Interviewer: The target is a tyrosine-type recombinase/integrase from an unclassified Clostridium, with this sequence: MLLRDLLREYIYECEIKKYSPRTIKEYRNNIKLFFNYLEKEYKIITLEQVSHVQIKNYLKYLTNKGCKETYVNGILKSLRGLYKYCEQEEYVNNNPCKRVSWQKEPKVVVNTFMDTEVIKMLLEVNV

The starting design is a 77-residue minibinder: SESSSEEEAEAERLLSDAVDVGEDWLREAAASGDEAEAAELRSYALQHARIGWEQFADEVDNEELKERFREAIRRAQ

Folding the sequences together gives this model.
């Protein structure tokens, strides 16, 4: 099963279940970025090629790039919803998300200096 | 040429998708009446745009798309 066809199918399922337009948009966007990563890093385009290793590596990649724990957990939430659907449809024998832990969030969620520093690097501010 | 050209076109499409996602969240931030929500959406948009850039920008030779990405980042500040 192609990952792009799975995403389309899962988003249709979310629409049938009456998920809010914002939740659907968030899930579509999060899963699309993960599938883009799989294609670039591993040349993976089918559901059968994805294991818990790819998911863990993606979340680590996001963390190493300075993404906040709340963002990383939002990504994982979307992926858990997708793979729950895959289990229900019997598209997978084992849910790879079961071996992937949530990031521990600080008691006080703060915007880190890391976002500011990344913005400066991308925009070349101070040149 | 055929395989390399297809890979570049694919990377360009994927970068464009990441920029589209970031811009979409920025539109929602601008439409929000709640500043705390708007700030959260801008932060989410920045993180989305940054991840797309990190994944695909080096493989893309499209300066118009890259300038569109940089403009989205400026709007999110």
């Amino acid at each position: 099963m192609l990952l792009r066809d799975l995403l389309r199918e899962y988003i249709y399922e979310c629409e049938i279940k009456k998920y809010s337009p914002r939740t659907i948009k968030e899930y579509r966007n999060n899963i699309k970025l993960f599938f883009n990563y799989l294609e670039k890093e591993y040349k993976i385009i089918t559901l059968e090629q994805v294991s818990h290793v790819q998911i863990k590596n993606y979340l680590k990649y996001l963390t190493n790039k300075g993404c906040k724990e709340t963002y990383v957990n939002g990504i994982l939430k979307s992926l858990r919803g997708l793979y729950k659907y895959c289990e229900q449809e019997e598209y997978v024998n084992n849910n790879p998300c079961k071996r992937v832990s949530w990031q521990k969030e600080p008691k006080v969620v703060v915007n880190t200096f890391m976002d500011t520093e990344v913005i400066k690097m991308l925009l070349e501010v101070n040149v | 040429s055929e395989s390399s050209s297809e890979e570049e076109a694919e990377a360009e499409r994927l970068l464009s998708d990441a920029v589209d996602v970031g811009e979409d969240w920025l539109r929602e931030a601008a439409a929000s009446g709640d500043e705390a929500e708007a700030a959260e959406l801008r932060s989410y948009a920045l993180q989305h745009a940054r991840i797309g850039w990190e994944q695909f920008a080096d493989e893309v030779d499209n300066e118009e798309l890259k300038e569109r990405f940089r403009e989205a980042i400026r709007r999110a500040q």

Where does it sit?

Designer: Its first helix lies against target Arg22, Lys25 and Glu26. The second runs across target Asn29, Asn36, Leu62, Lys65, Cys67, Lys68 and Tyr71, and joins the third in covering a hydrophobic patch around target Ile119. All structures here are predicted, and every judgement of binding is computed from them rather than measured.

Interviewer: How does p.Glu10Val/p.Arg74Lys fare?

Designer: Binder Glu10, in helix 1, has no stable contact, while Arg74, in helix 3, rests on target Leu123. The design is a poorer predicted binder, with no reliable placement on the target. Shortening the side chain at 74 might cost packing, but either edit could be responsible.

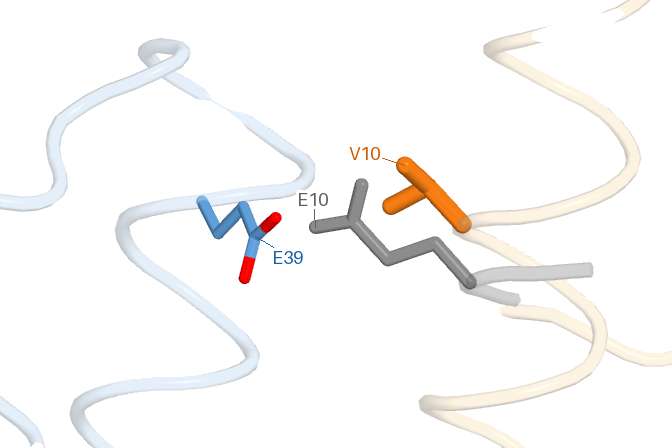
Binder p.Glu10Val near target Glu39, with the old side chain gray, the new one orange and target residues blue. These views use one predicted model apiece and draw its polar contacts as dashes; the text goes by what most predictions agree on, which may be fewer bonds.

Interviewer: What about p.Glu28Leu/p.Phe56Arg?

Designer: In helix 1, binder Glu28 forms a salt bridge with target Arg22; in helix 2, Phe56 lies against target Asn36. Predicted affinity is lower, and the pose is uncertain. Leucine cannot keep the bridge, and arginine may be unwelcome near target Lys40.

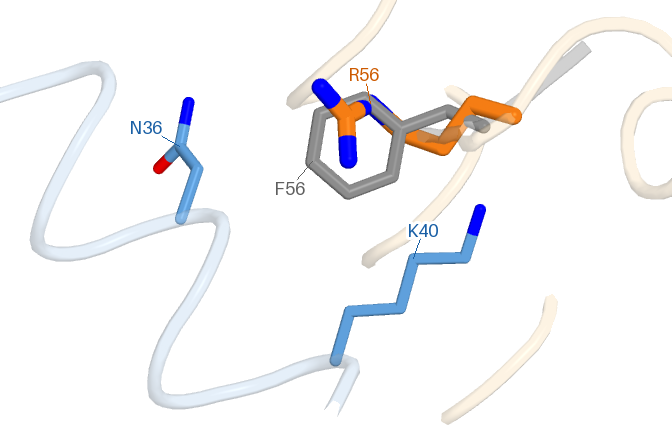
Binder p.Phe56Arg, overlaid on the earlier pose, with target Asn36 and Lys40.

Interviewer: And p.Glu10Leu/p.Phe56Met?

Designer: These again replace the binder's unengaged glutamate and its ring against target Asn36. The design is expected to be a much weaker binder, and no dependable pose emerges. Both designs with a hydrophobic residue at 10 fare badly, hinting that its charge matters, though neither isolates it.

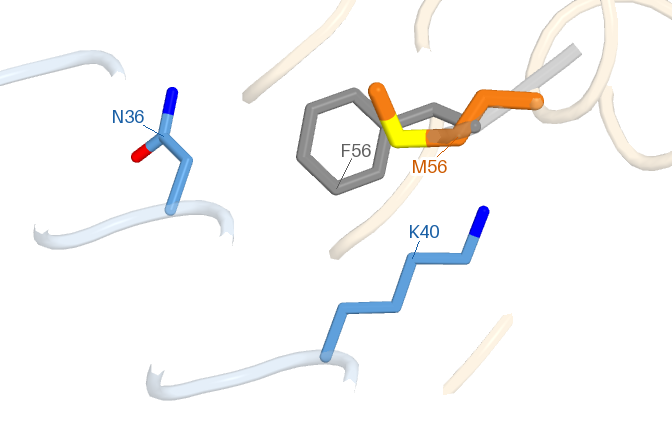
Binder p.Phe56Met, overlaid on the earlier pose, with target Asn36 and Lys40.

Interviewer: What happens with p.Gln47Thr/p.Phe56Leu?

Designer: Binder Gln47, in helix 2, hydrogen-bonds to the backbone of target Lys68 and touches Tyr71; Phe56 meets target Asn36. Predicted affinity is about the same. Thr47 loses the bond but fits against target Cys67 and Tyr71, which may compensate, while Leu56 only grazes target Asn36 and Lys40.

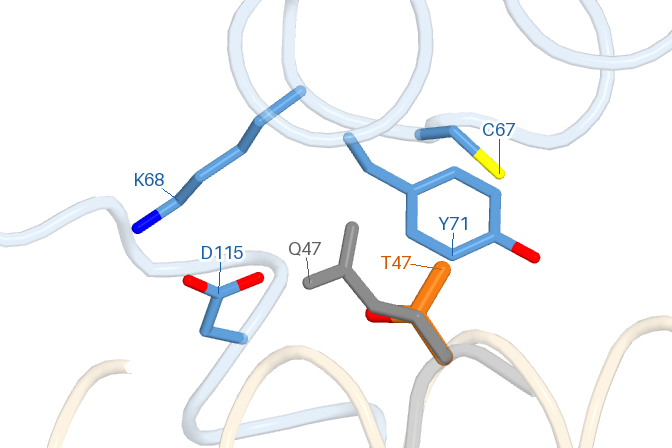
Binder p.Gln47Thr with target Cys67, Lys68, Tyr71 and Asp115.

Interviewer: How about p.Leu46Asp/p.Gln77Met?

Designer: Binder Leu46, in helix 2, and the terminal Gln77 both touch target Ile119. The modelled interface is about as good as before. Neither replacement holds a contact, and binder Arg50 and Trp53 lose some of theirs, so the contacts do not explain this tolerance.

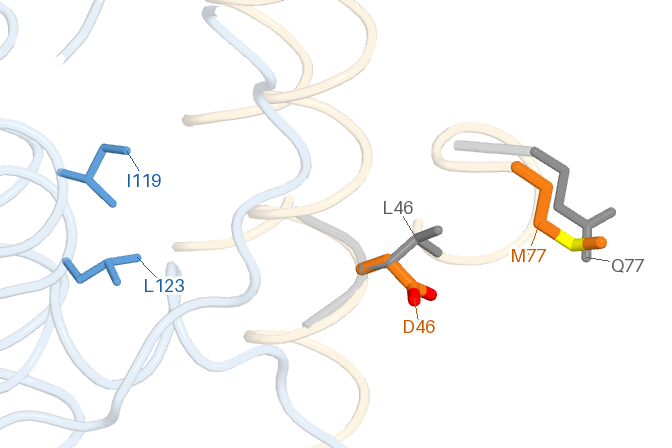
Binder p.Leu46Asp/p.Gln77Met with target Ile119 and Leu123.

Interviewer: What does p.Glu7Asp/p.Leu14Lys do?

Designer: Neither original residue, both in binder helix 1, consistently touches the target. Predicted affinity is far lower, with no trustworthy pose. Aspartate may weaken the helix, or lysine may disturb packing or repel this basic surface. The starting design remains the running best.

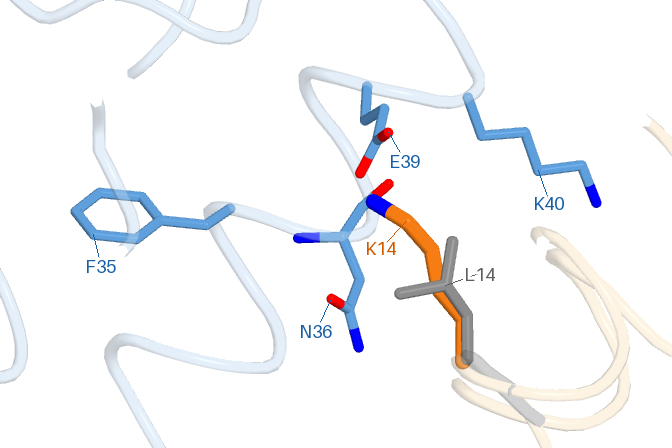
Binder p.Leu14Lys, overlaid on the earlier pose, with target Phe35, Asn36, Glu39 and Lys40.

Interviewer: And p.Tyr44Lys/p.Gln55Glu?

Designer: Both sit in binder helix 2. Tyr44 leans on target Tyr71, and Gln55 brushes target Leu33, Asn36, Lys40, Tyr58 and Tyr61. The modelled interface improves greatly, making this the running best. Glu55 packs against target Leu33 and Asn36, hydrogen-bonds to Asn36 and forms a salt bridge with Lys40, while Lys44 just reaches target Thr70. Binder Leu14 now meets target Arg28. The new charge pair plausibly helps, but the edits act together.

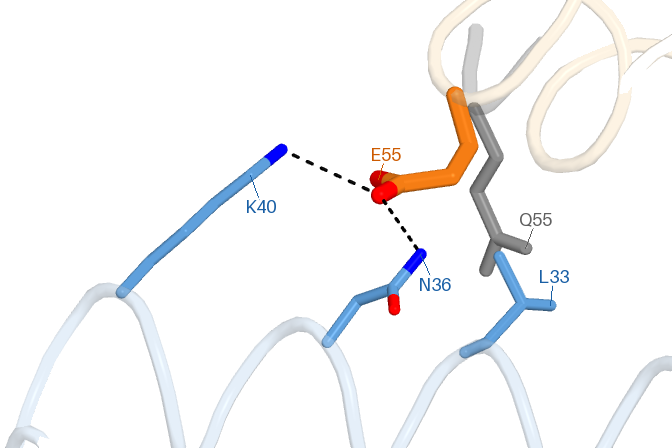
Binder p.Gln55Glu with target Leu33, Asn36 and Lys40, the old binder overlaid on the new pose.

Interviewer: What comes of p.Glu2Asn/p.Lys44Tyr?

Designer: Binder Glu2 has no regular partner, and Lys44 only skims target Thr70. This is a much poorer predicted binder. The restored tyrosine hydrogen-bonds to target Glu26 and touches Tyr71, yet binder Asp17 loses its packing against target Lys25. Perhaps the ring shifts how the binder sits, although the edit at 2 cannot be excluded.

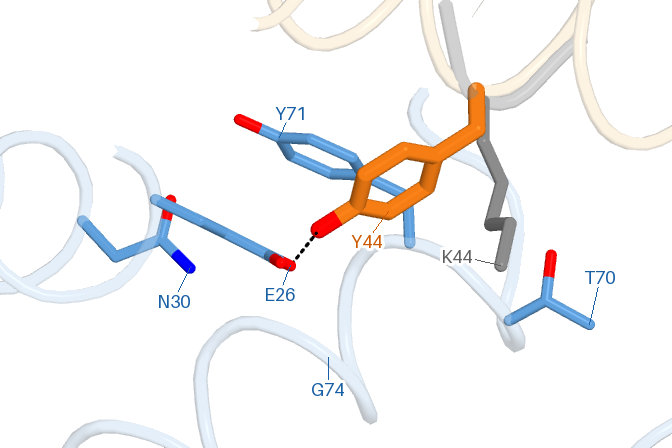
Binder p.Lys44Tyr with target Glu26, Asn30, Thr70 and Tyr71.

Interviewer: How does p.Leu14Asn/p.Asp24Glu compare?

Designer: Along binder helix 1, Leu14 lies against target Arg28 and Lys32, and Asp24 against target Arg22. The modelled interface deteriorates. Glu24 keeps its partner, while Asn14 makes a backbone hydrogen bond to target Asn29 and retains Lys32 but loses Arg28. Leucine may better suit the hydrocarbon stems of those basic side chains.

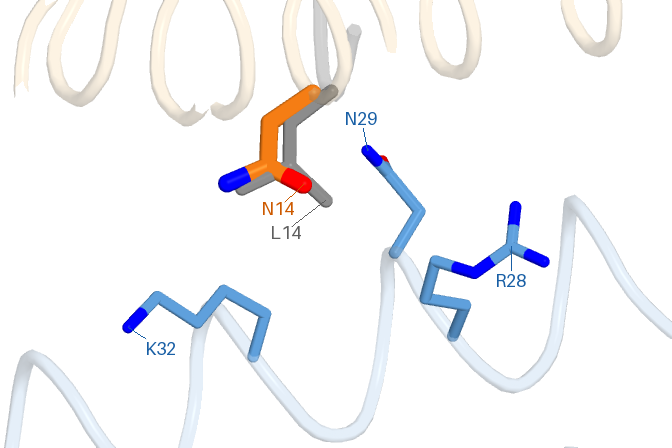
Binder p.Leu14Asn with target Arg28, Asn29 and Lys32.

Interviewer: What about p.Asp17Trp/p.Asp24Ser?

Designer: Binder Asp17 touches target Lys25 and forms a salt bridge with Arg28; Asp24 sits against target Arg22. A far weaker binder is expected, and its placement is unresolved. Removing two acids facing a basic helix is a likely cause, possibly compounded by tryptophan's bulk.

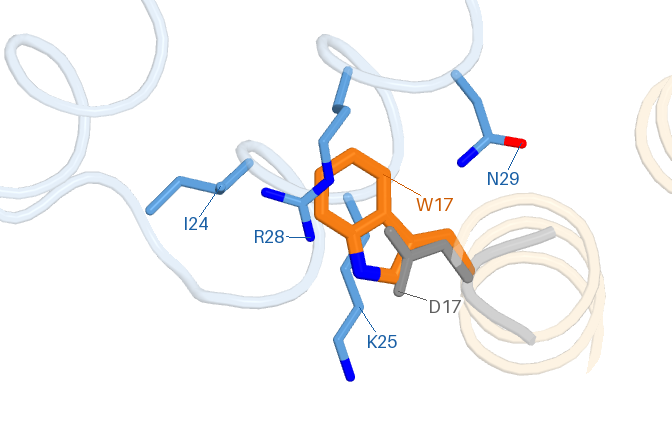
Binder p.Asp17Trp, overlaid on the earlier pose, with target Lys25, Arg28 and Asn29.

Interviewer: And p.Arg42Tyr/p.Gln47Glu?

Designer: In binder helix 2, Arg42 has no lasting contact, while Gln47 bonds to the backbone of target Lys68 and touches Tyr71. Predicted affinity is much lower. Tyr42 stays unengaged and Glu47 keeps those contacts, so the local picture explains little. Farther away, binder Glu55 loses its hydrogen bond to target Asn36, which may contribute.

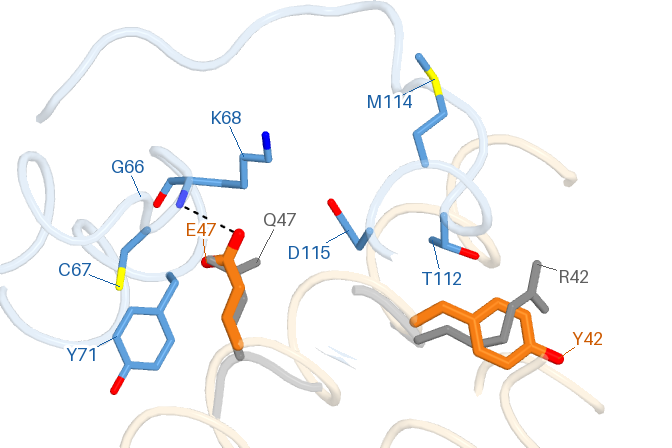
Binder p.Arg42Tyr/p.Gln47Glu with target Cys67, Lys68, Tyr71, Met114 and Asp115.

Interviewer: What happens with p.Glu40Arg/p.Arg50Leu?

Designer: Also in helix 2, binder Glu40 hydrogen-bonds to target Thr70; Arg50 bonds to the backbone of target Lys65 and touches Val118. The design is a better predicted binder and becomes the running best. Arg40 meets target Val109, and Leu50 settles against target Met114 and Leu122. Leucine probably suits that hydrophobic patch, though its share is not isolated.

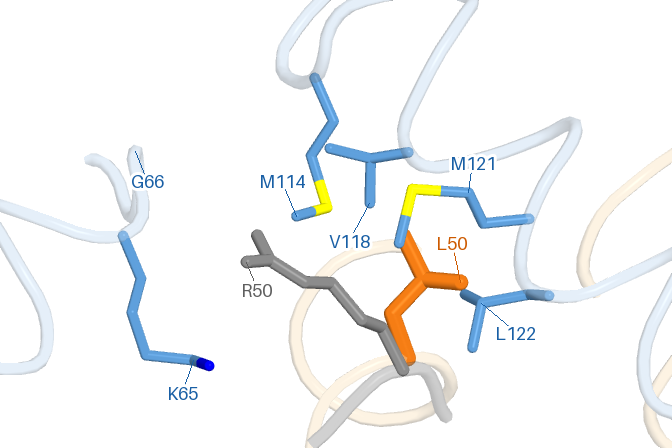
Binder p.Arg50Leu with target Lys65, Met114, Val118 and Leu122.

Interviewer: How about p.Arg13Glu/p.Phe56Tyr?

Designer: Binder Arg13, in helix 1, sits near the like charge of target Arg28, and Phe56 now rests on target Lys32 and Leu33. Predicted affinity is essentially unchanged, so neither edit is kept. Glu13 forms a salt bridge with target Arg28, while Tyr56 trades target Lys32 for a hydrogen bond to Asn36. Gains and losses may cancel.

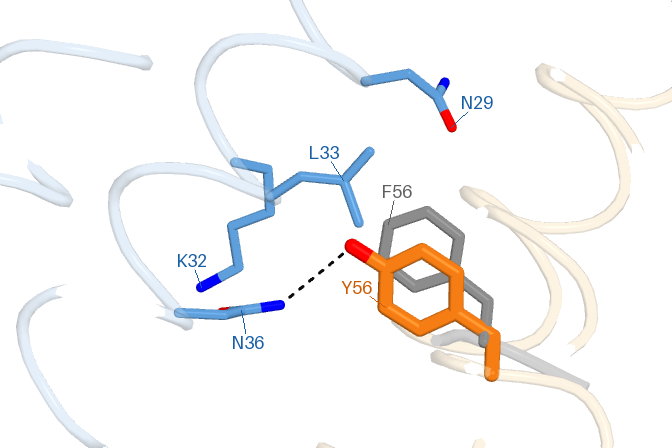
Binder p.Phe56Tyr with target Asn29, Lys32, Leu33 and Asn36.

Interviewer: What does p.Asp24Gln/p.Leu46Phe do?

Designer: Binder Asp24 contacts target Arg22, and Leu46 now contacts target Phe113. The result is a far poorer predicted binder without a credible pose. Lost charge at 24 or crowding at 46 could account for it.

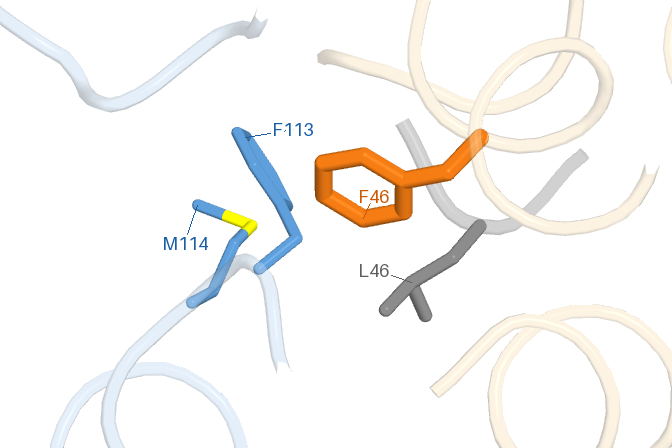
Binder p.Leu46Phe, overlaid on the earlier pose, with target Phe113 and Met114.

Interviewer: And p.Gln47Asn/p.Ile51Met?

Designer: Binder Gln47 touches target Cys67, Lys68 and Tyr71, with its bond to the Lys68 backbone. One turn along, Ile51 meets target Leu33, Lys65, Cys67 and Tyr71. Predicted affinity is higher, and both edits join the running best. Asn47 preserves the hydrogen bond, while Met51 reaches target Leu62 in place of Leu33. A shorter amide beside a flexible hydrophobic chain may fit more comfortably.

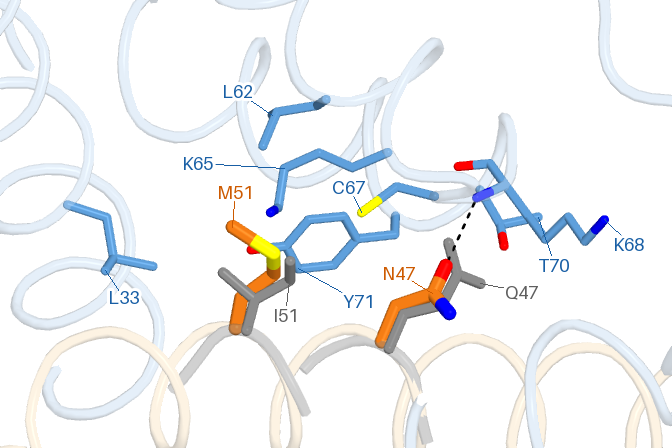
Binder p.Gln47Asn/p.Ile51Met with target Leu33, Leu62, Lys65, Cys67, Lys68 and Tyr71.

Interviewer: How does p.Trp25Asn/p.Arg70Glu fare?

Designer: Binder Trp25, in helix 1, covers target Arg22 and Glu26; Arg70, in helix 3, grazes target Leu123. This is expected to be a weaker binder. Asn25 hydrogen-bonds to target Arg22, and Glu70 only brushes target Leu122, Val125 and Asn126. A small amide probably cannot replace the ring's broad packing, though the charge reversal may also matter.

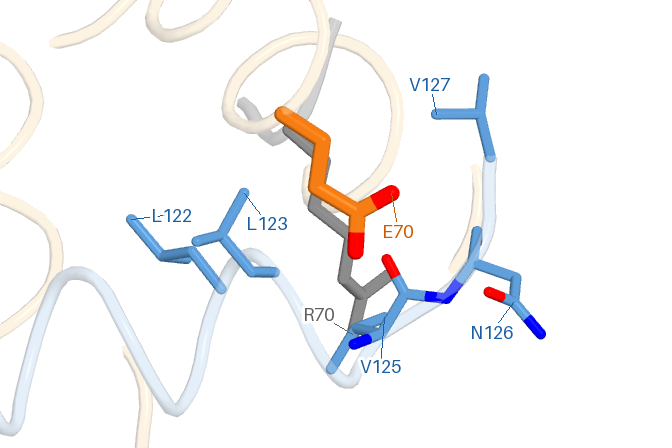
Binder p.Arg70Glu with target Leu122, Leu123, Val125 and Asn126.

Interviewer: What about p.Ser43Thr/p.Gly52Asn?

Designer: In binder helix 2, Ser43 lightly touches target Lys68, Thr70 and Val109, and Gly52 has no stable contact. The modelled interface improves, giving a new running best. Thr43 nestles against target Lys68 and Thr70, while Asn52 packs against target Asn29 and hydrogen-bonds to it. Either or both may fill unused space.

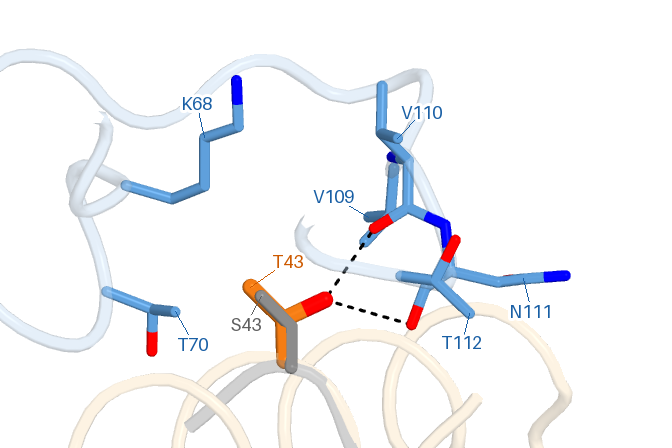
Binder p.Ser43Thr with target Lys68, Thr70 and Val109.

Interviewer: What comes of p.Ala36Gly/p.Phe56Tyr?

Designer: Binder Ala36, in helix 2, scarcely reaches target Val109, and Phe56 lies on target Lys32 and Leu33. Predicted affinity holds about level, so the running best stands. Gly36 has no regular contact, and Tyr56 again bonds to target Asn36. Binder Glu10 loses a salt bridge it has acquired with target Lys32, perhaps offsetting that gain.

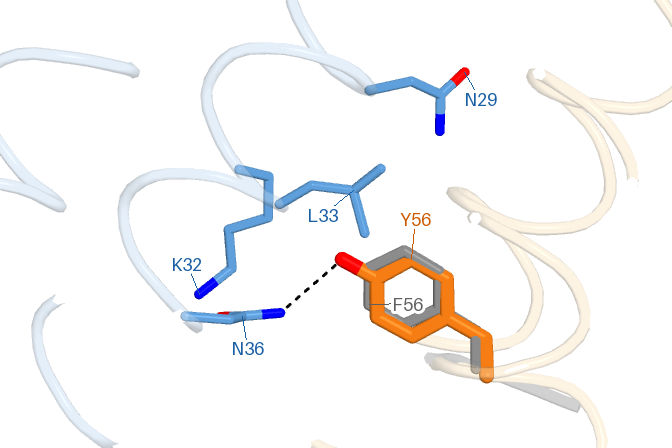
Binder p.Phe56Tyr beside target Asn29, Lys32, Leu33 and Asn36.

Interviewer: Which design is best overall?

Designer: The one carrying p.Glu40Arg/p.Ser43Thr/p.Tyr44Lys/p.Gln47Asn/p.Arg50Leu/p.Ile51Met/p.Gly52Asn/p.Gln55Glu. It is a far better predicted binder than the start, with a confidently modelled interface. Its sequence is: SESSSEEEAEAERLLSDAVDVGEDWLREAAASGDEAEAARLRTKALNHALMNWEEFADEVDNEELKERFREAIRRAQ

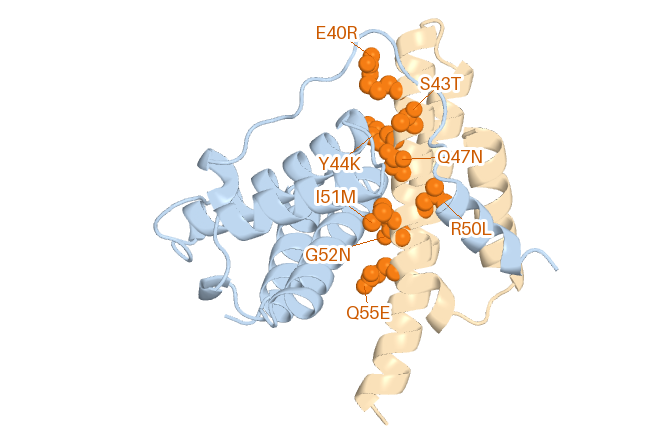
The final complex, with the target pale blue, the binder pale orange and side chains differing from the start as orange spheres.

Interviewer: What does this target want from a binder?

Designer: The predictions favor an acidic face on helix 1, with binder Glu10, Asp17, Asp20 and Glu28 pairing with target Lys32, Arg28, Lys25 and Arg22, respectively. Binder Leu14, Val21, Asp24 and Trp25 supply packing along the same stretch.

On helix 2, they favor hydrophobic side chains at 50, 51 and 53, facing target Phe113 and Val118, Leu62 and Tyr71, and Leu122. Around these go polar partners: threonine at 43, a short amide at 47 for the target Lys68 backbone, another at 52 for target Asn29, and an acid at 55 for target Asn36 and Lys40. Lysine appears preferable to tyrosine at 44, while 56 accepts phenylalanine or tyrosine. From helix 3, Arg70 and Ile73 help cover target Leu122.

The predictions disfavor designs that strip acids from helix 1, replace Asp24, make Leu14 or Trp25 polar, or put phenylalanine at 46 or glutamate at 47. Because the edits come in pairs, each single-position preference is an inference. An added hydrogen bond or salt bridge does not ensure higher predicted affinity, so it is worth checking what the rest of the interface gives up.